# Substitutions in a minibinder modelled against ribonuclease VapC

The starting design is an 82-residue helical minibinder that lays its second and third helices against ribonuclease VapC from Actinomycetes. All structures and effects on binding described here come from computation, and none has been tested experimentally.

Target sequence: MSGLLLDTHVLLWLLDDNPRLGADARKRIAASAAVYVSAASTSELAIKAAIGKLTLPDDLDEAIDRSALRDLPVTRHHTLASDLTALPHKDPIDALLVAQAKTERLTLLTADAKLLRVLPDAVDARR

Starting design: SRERVREAFDRSREILEKYPALRKIISFGQRVFDAGDLEAALAYFERISALYRSEPPSEEVRDFLEALAILIKALDELRRSQ

Predicted structure:
Amino acid sequence: MSGLLLDTHVLLWLLDDNPRLGADARKRIAASAAVYVSAASTSELAIKAAIGKLTLPDDLDEAIDRSALRDLPVTRHHTLASDLTALPHKDPIDALLVAQAKTERLTLLTADAKLLRVLPDAVDARR
Amino acid sequence: SRERVREAFDRSREILEKYPALRKIISFGQRVFDAGDLEAALAYFERISALYRSEPPSEEVRDFLEALAILIKALDELRRSQ
Repeated sequence: MSGLLLDTHVLLWLLDDNPRLGADARKRIAASAAVYVSAASTSELAIKAAIGKLTLPDDLDEAIDRSALRDLPVTRHHTLASDLTALPHKDPIDALLVAQAKTERLTLLTADAKLLRVLPDAVDARR
Repeated sequence: SRERVREAFDRSREILEKYPALRKIISFGQRVFDAGDLEAALAYFERISALYRSEPPSEEVRDFLEALAILIKALDELRRSQ
């Protein structure tokens, strides 16, 4: 069974025990031996917090560890495999997450309907 | 029995009263169990327990491992009875 890669919103929903994270997604996260958080996602959160677009959870690093989430570093292999032009909304973080999921053979868990339409292997986090 | 599992969840939250972040982890696993997936809930708590057994000792770590042990035992007993 392949591991899971959480997109940035799904990470936040997991850490907050947010009911928007669906029952099937919770089951997949619980059953998976390896659930990853990308450095791309934590970088996105840090940037958005610095420019006032969100408030980071206190002790984000510790919360990730407590949830037994695995770190996924961003490598040159991931960045060079990123293809912004293949995505419907040209989000550079999403392009990188998609490239990491493909390169590392992980299942991307996302709530983004546009990504779900073009990525048949991605799993809908709302279900 | 499912009653014993429910009691185990209650007991685990009592043990973790002063650790709200850890109680969220218990609640996540309980939502999985309540949705009918005993195996996924058990696997989740076993994975978390294995991680914390390698952590430096502390009161928080000891309390969490105690709570997880109670849950894992109750869930495993329920699994064996089905």

On the binder's helix 2, F28 rests against target L14, R26 and I29, while K24 and R31 form salt bridges with target D16 and D17, respectively. On helix 3, R47 hydrogen-bonds to the target backbone, and I48 and L51 lie against target A68. Binder L22, I25, Y52 and E60 gather around target R66. Each round alters the parent, meaning the best design so far, and is compared with it.

## Round 1: R to L at position 47

Changing R to L at position 47 greatly reduces predicted binding. In the parent, R47 hydrogen-bonds to the backbone of target I29, A30 and S32, where a helix gives way to a loop. Leucine's side chain cannot donate such bonds, which probably explains why the variant has no reliable pose. The parent stays.

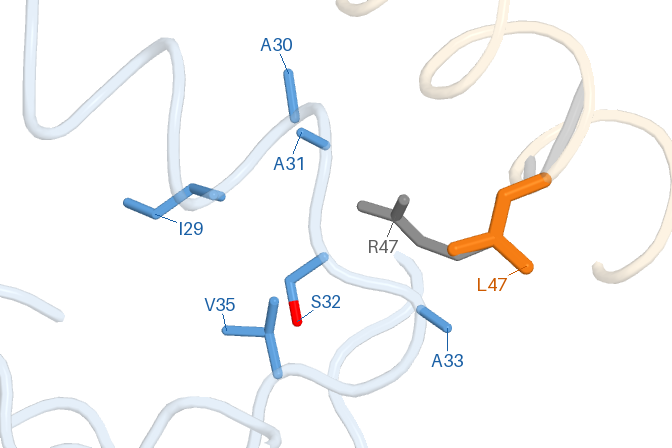
R to L at position 47, overlaid on the parent's pose near target I29, A30 and S32, with the old side chain gray, the new one orange and target residues blue. Dashes in these pictures mark polar contacts in a single prediction; only those that persist from model to model count as bonds in the text.

## Round 2: L to K at position 22, S to K at 27, V to Q at 32

With L to K at position 22, S to K at 27 and V to Q at 32, predicted binding is sharply reduced, and the set is dropped. The parent's L22 lies against target R66, S27 grazes target D17, and V32 covers target R26 and A30. Polar replacements may spoil the nonpolar contacts, but the variant cannot be placed with confidence and no single substitution can be blamed.

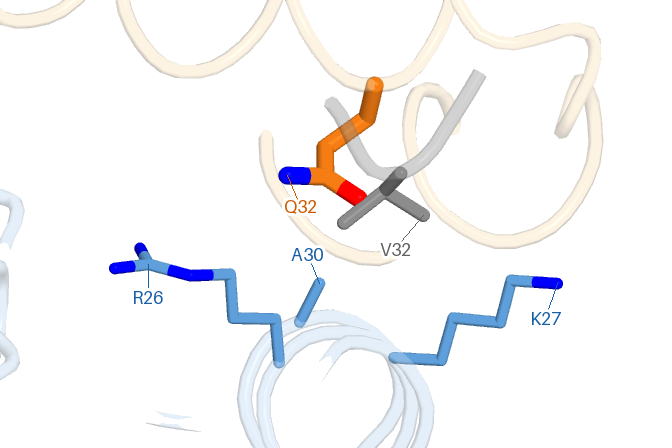
V to Q at position 32, with target R26, K27 and A30.

## Round 3: K to I at position 24

Predicted binding is much reduced by K to I at position 24. The parent's lysine, on helix 2, pairs with target D16. Isoleucine has no charge to offer this acidic neighborhood, a likely reason that no dependable pose emerges. The lysine is retained.

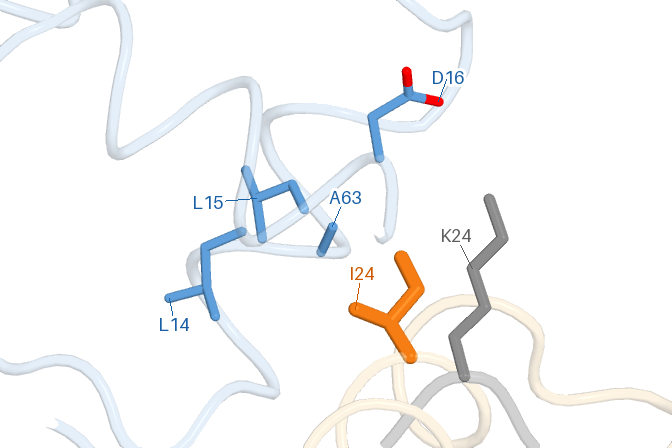
K to I at position 24, with target L14, L15 and D16.

## Round 4: K to R at position 24, Y to G at 44, R to W at 47

Combining K to R at position 24, Y to G at 44 and R to W at 47 greatly reduces predicted binding, so the parent stands. The complex is too uncertain to read. Arginine preserves the charge facing target D16, but glycine removes the ring lying on target A30, and tryptophan is unlikely to reproduce R47's backbone bonds. Their separate effects are unknown.

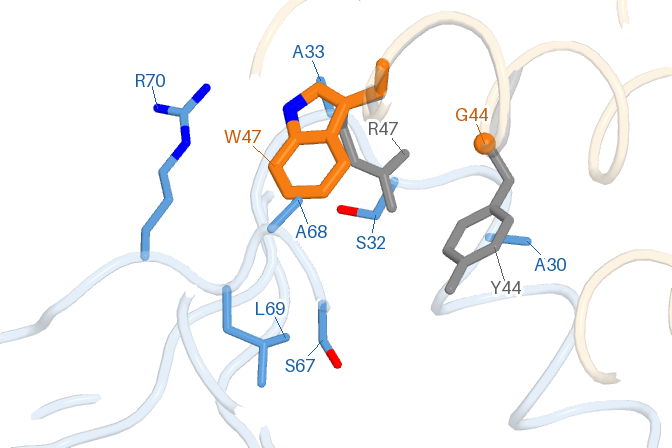
R to W at position 47 and Y to G at 44, overlaid on the parent's pose near target A30, S32 and A33.

## Round 5: I to L at position 48

Changing I to L at position 48 improves predicted binding, and the variant becomes the parent. Isoleucine presses on target S67 and A68, whereas leucine only brushes these and R66. Elsewhere, binder Y52 gains a hydrogen bond to the backbone of target R66, and binder A40 loses its contact with target A31. Leucine's different branching may let helix 3 settle into a better position.

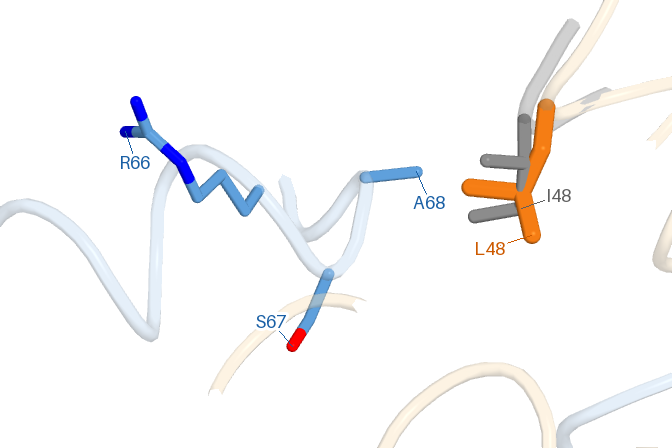
I to L at position 48, with target R66, S67 and A68.

## Round 6: R to D at position 31

For R to D at position 31, predicted binding is strongly reduced, and the parent is kept. The arginine, on helix 2, lies against target D17 and R26, pairing with the acid while sitting close to the like charge. Aspartate reverses this, pairing with R26 while sitting close to D17, and loses the packing. With attraction and repulsion present either way, the contacts do not readily explain so large an effect.

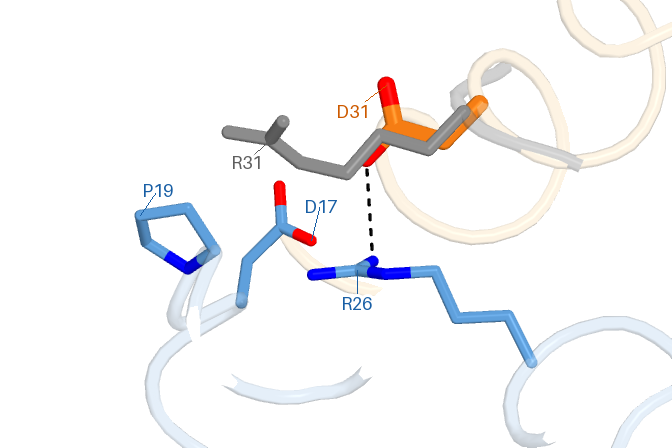
R to D at position 31, with target D17, P19 and R26.

## Round 7: S to Q at position 27, A to V at 40, L to N at 48

Together, S to Q at position 27, A to V at 40 and L to N at 48 leave predicted binding much reduced, and none is kept. In this parent, S27 skims target D17, A40 touches target K27, and L48 lightly meets target R66 to A68. Crowding by valine or a polar asparagine in a nonpolar position could contribute, but there is no trustworthy pose to check.

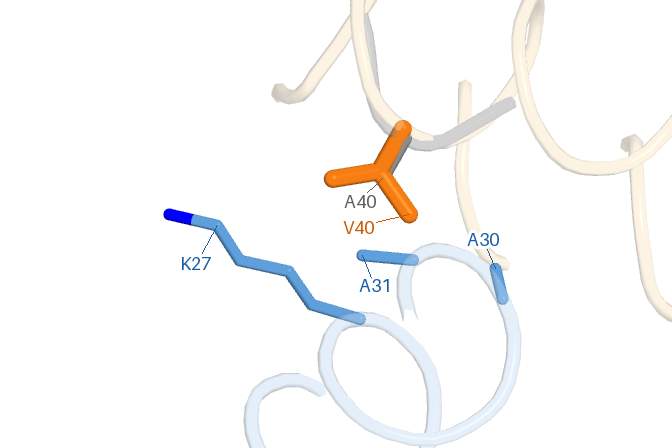
A to V at position 40, overlaid on the parent's pose near target K27, A30 and A31.

## Round 8: Y to W at position 52, E to R at 55, S to T at 58

Predicted binding is improved by Y to W at position 52, E to R at 55 and S to T at 58, and all three are carried forward. W52 keeps the hydrogen bond to the backbone of target R66 and adds packing against that residue. In the following loop, E55 has no stable partner, whereas R55 forms a salt bridge with target D65 and bonds to its backbone. Position 58 makes no lasting contact either way. The larger ring and the complementary charge are both plausible contributors, though neither is isolated here.

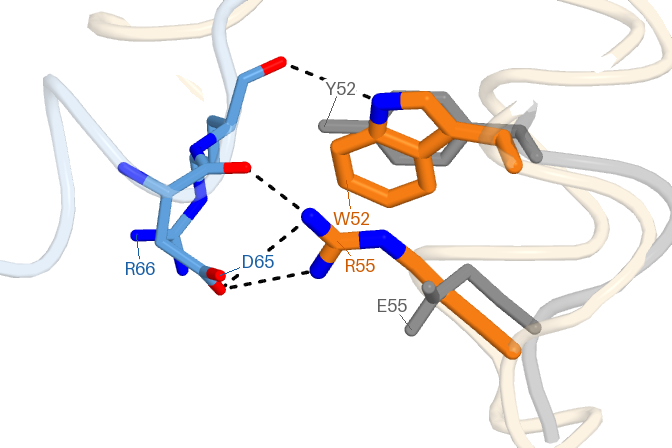
Y to W at position 52 and E to R at 55, with target D65 and R66.

## Round 9: L to A at position 22

Changing L to A at position 22 leaves predicted binding essentially unchanged, so the leucine stays. Alanine gives up the contact with target R66. Meanwhile binder A21 meets target E62, binder K24 switches from target D16 to D59, and binder R55 approaches the like charge of target R66. These gains and losses may roughly cancel.

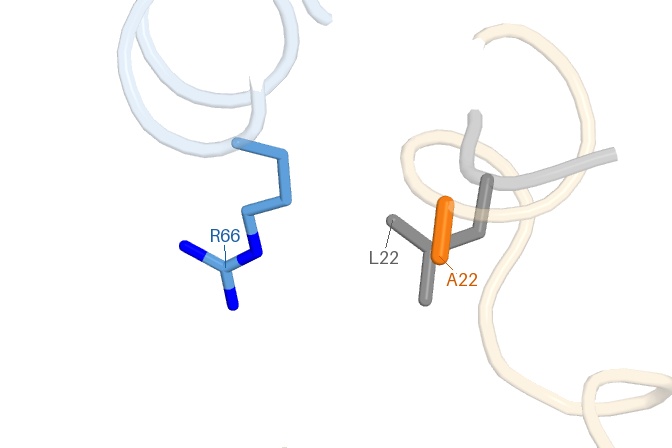
L to A at position 22, with target R66.

## Round 10: K to G at position 24, Y to M at 44, R to T at 47

A large reduction in predicted binding follows K to G at position 24, Y to M at 44 and R to T at 47, and the parent is kept. The set removes the charge facing target D16, the ring on target A30 and the long side chain that reaches the backbone of target I29, A30 and S32. No convincing pose results, consistent with the single substitutions at positions 24 and 47.

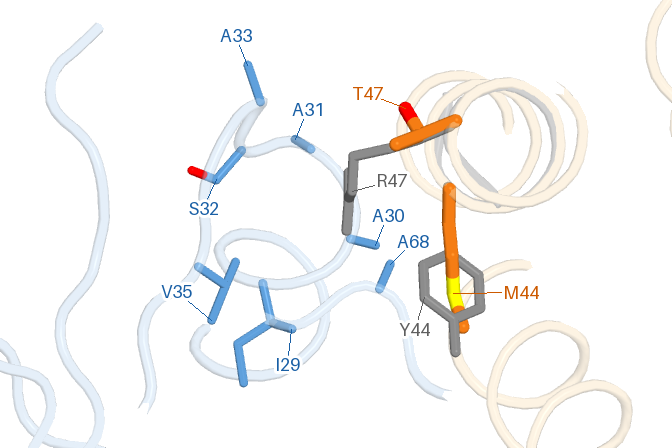
R to T at position 47 and Y to M at 44, overlaid on the parent's pose near target I29, A30 and S32.

## Round 11: L to A at position 51

With L to A at position 51, predicted binding is improved, giving a new parent. Leucine rests on target A68, which alanine only just reaches. Binder A21 now meets target R66, L48 settles on target S67, and Y44 gains a backbone-to-backbone hydrogen bond with target A30. Binder F28 loses a contact with target A30, and E60 its salt bridge with target R66. Less bulk may allow helix 3 to seat more snugly.

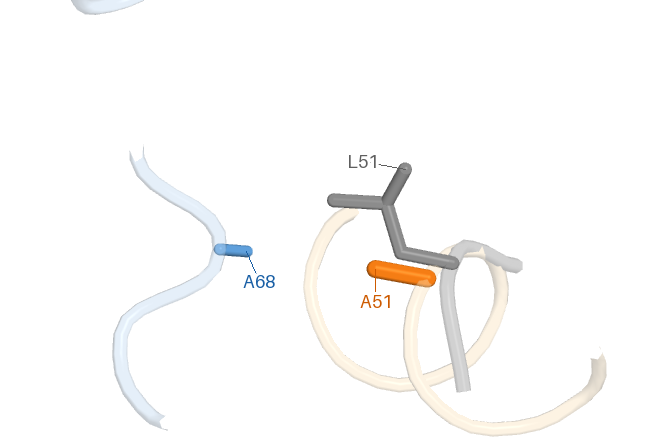
L to A at position 51, with target A68.

## Round 12: R to D at position 31

On the current parent, R to D at position 31 leaves predicted binding about the same, and the arginine remains. As in round 6, the salt bridge moves from target D17 to R26, and the repulsion moves the other way. The local contacts do not explain the different outcome; the intervening substitutions may make the interface less dependent on this position.

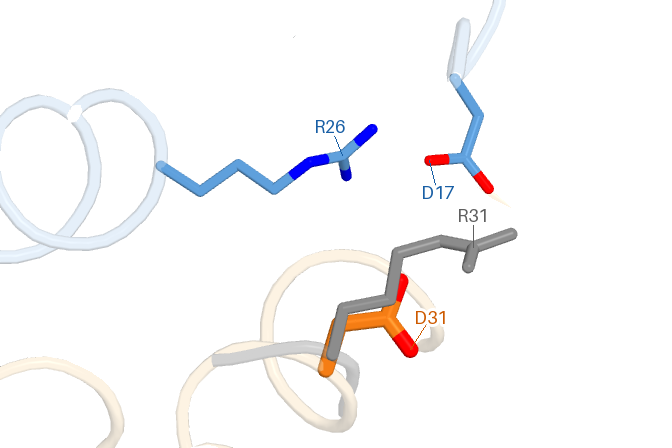
R to D at position 31, with target D17 and R26.

## Round 13: K to D at position 24, I to T at 25, L to K at 48

The set of K to D at position 24, I to T at 25 and L to K at 48 sharply reduces predicted binding and is discarded. Its placement is uncertain. On the parent's geometry, aspartate would face the like charge of target D16, threonine would offer less nonpolar surface to target R66, and lysine would bring a charge against target S67. Any of these could contribute.

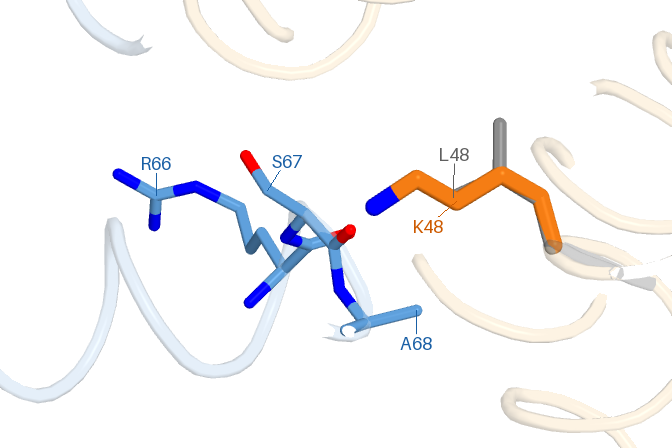
L to K at position 48, overlaid on the parent's pose near target R66, S67 and A68.

## Round 14: R to K at position 55

Predicted binding is effectively unchanged by R to K at position 55, and the parent keeps its arginine. R55 pairs with target E62 and D65, whereas lysine pairs only with D65. Binder E60 also regains its salt bridge with target R66. Either positive side chain appears to suit this acidic patch.

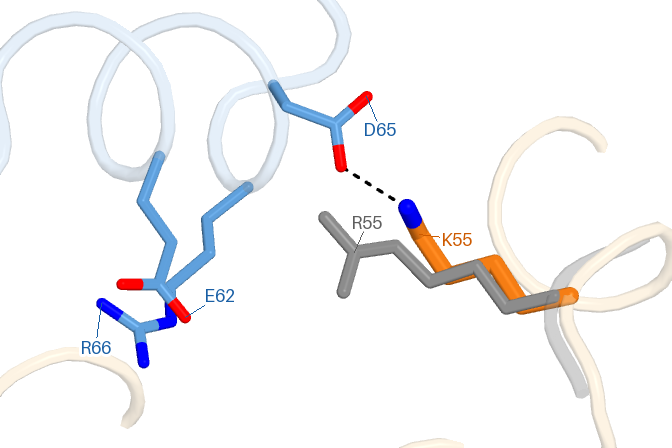
R to K at position 55, with target E62, D65 and R66.

## Round 15: F to K at position 28

Changing F to K at position 28 greatly reduces predicted binding, so the phenylalanine stays. Its ring sits among target L14, R26 and I29. Lysine instead bonds to the backbone of target L14 and pairs with target D17, while binder V32 loses contact with target R26. Binder A43 and A51 gain contacts with target A31 and A68, respectively. The new interactions apparently cannot replace a ring buried in a largely nonpolar site.

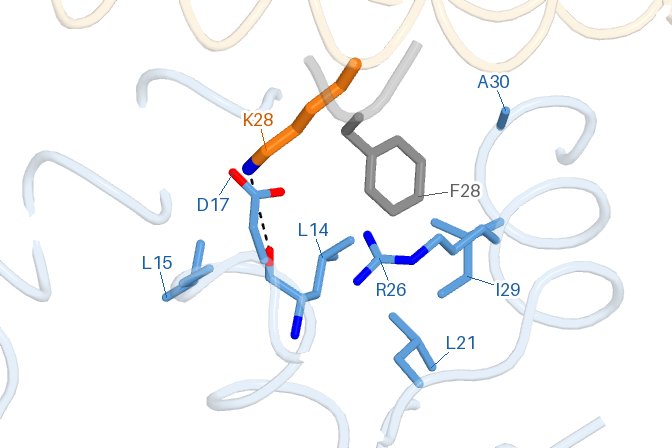
F to K at position 28, with target L14, D17, R26 and I29.

## Round 16: R to E at position 31, A to E at 40, E to H at 60

Predicted binding is strongly reduced when R to E at position 31, A to E at 40 and E to H at 60 are combined, and the parent holds. The variant lacks a credible pose. Position 31 loses the charge that pairs with target D17, and position 40 gains bulk and charge against target A31. The parent's E60 has no steady partner. Since this parent tolerates aspartate at 31, position 40 is a reasonable but unproven suspect.

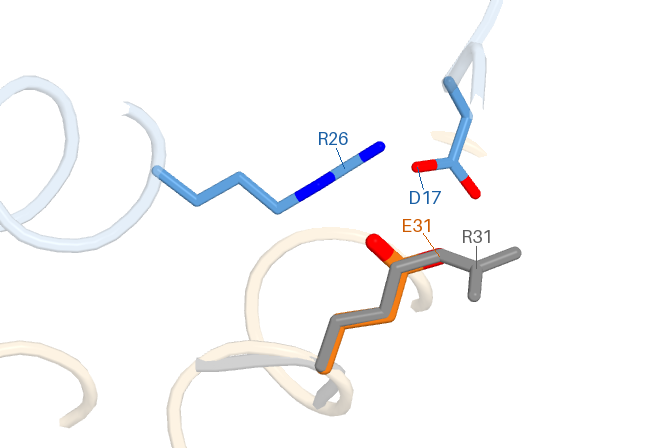
R to E at position 31, overlaid on the parent's pose near target D17 and R26.

## Round 17: A to Y at position 40, R to T at 47, R to N at 55

With A to Y at position 40, R to T at 47 and R to N at 55, predicted binding is again much reduced, and the set is not adopted. No reliable complex is obtained. Tyrosine may crowd target A31, threonine is probably too short for R47's backbone bonds, and asparagine cannot form salt bridges with target E62 and D65. The effects cannot be separated.

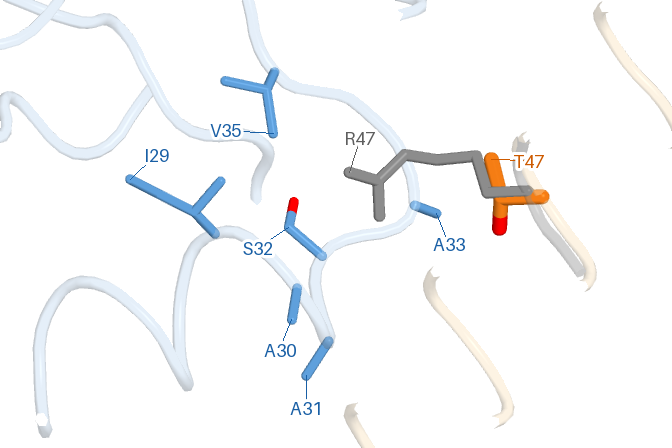
R to T at position 47, overlaid on the parent's pose near target I29, A30 and S32.

## Round 18: A to G at position 40

Changing A to G at position 40 reduces predicted binding, and the alanine is retained. Its methyl group lies on target A31, whereas glycine merely grazes target A30. Binder Y44 loses its backbone hydrogen bond with target A30, although K24 gains packing on target D16. The missing methyl and glycine's flexibility may loosen this end of helix 3.

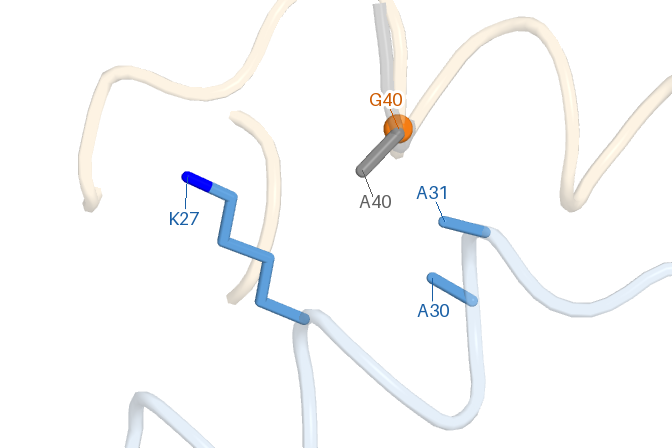
A to G at position 40, with target K27, A30 and A31.

## The resulting design

The best design overall comes from round 11. It carries I to L at position 48, L to A at 51, Y to W at 52, E to R at 55 and S to T at 58. Its predicted binding is greatly improved over the start, and its interface is modelled with confidence.

Final design: SRERVREAFDRSREILEKYPALRKIISFGQRVFDAGDLEAALAYFERLSAAWRSRPPTEEVRDFLEALAILIKALDELRRSQ

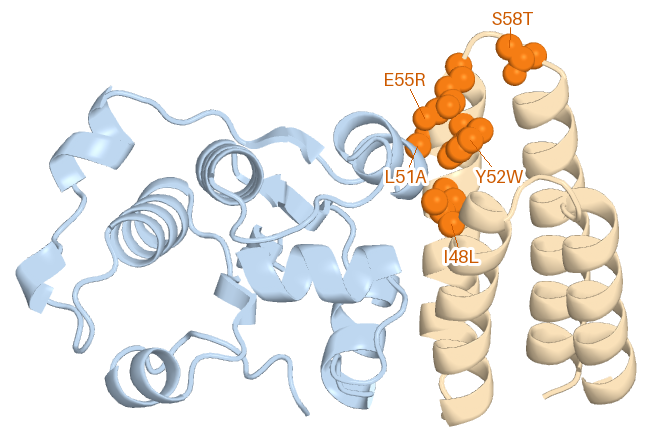
The whole final complex, with the target pale blue, the binder pale orange and the side chains that differ from the start as orange spheres.

## What this target wants from a binder

The predictions favor retaining an aromatic ring at binder position 28 against target L14, R26 and I29, a lysine at 24 near target D16, and an arginine at 47 to bond with the backbone of target I29, A30 and S32. A single substitution at any of these positions sharply reduces predicted binding.

Along helix 3, the predictions favor modest nonpolar side chains: alanine at 40 against target A31, leucine at 48 against target S67, and alanine at 51 near target A68. Tryptophan at 52 against target R66 and a positive charge at 55 facing target D65 are favored as a combination, with lysine and arginine comparable at 55. Binder I25, V32 and Y44 supply further packing but are never varied alone. Position 22 tolerates alanine, while tolerance of aspartate at 31 depends on the parent.

The predictions argue against trading the ring at 28 for a charge, making 24 or 47 hydrophobic, or placing glycine at 40. Larger residues at 40 and polar ones at 48 also warrant caution, although they appear only alongside other substitutions.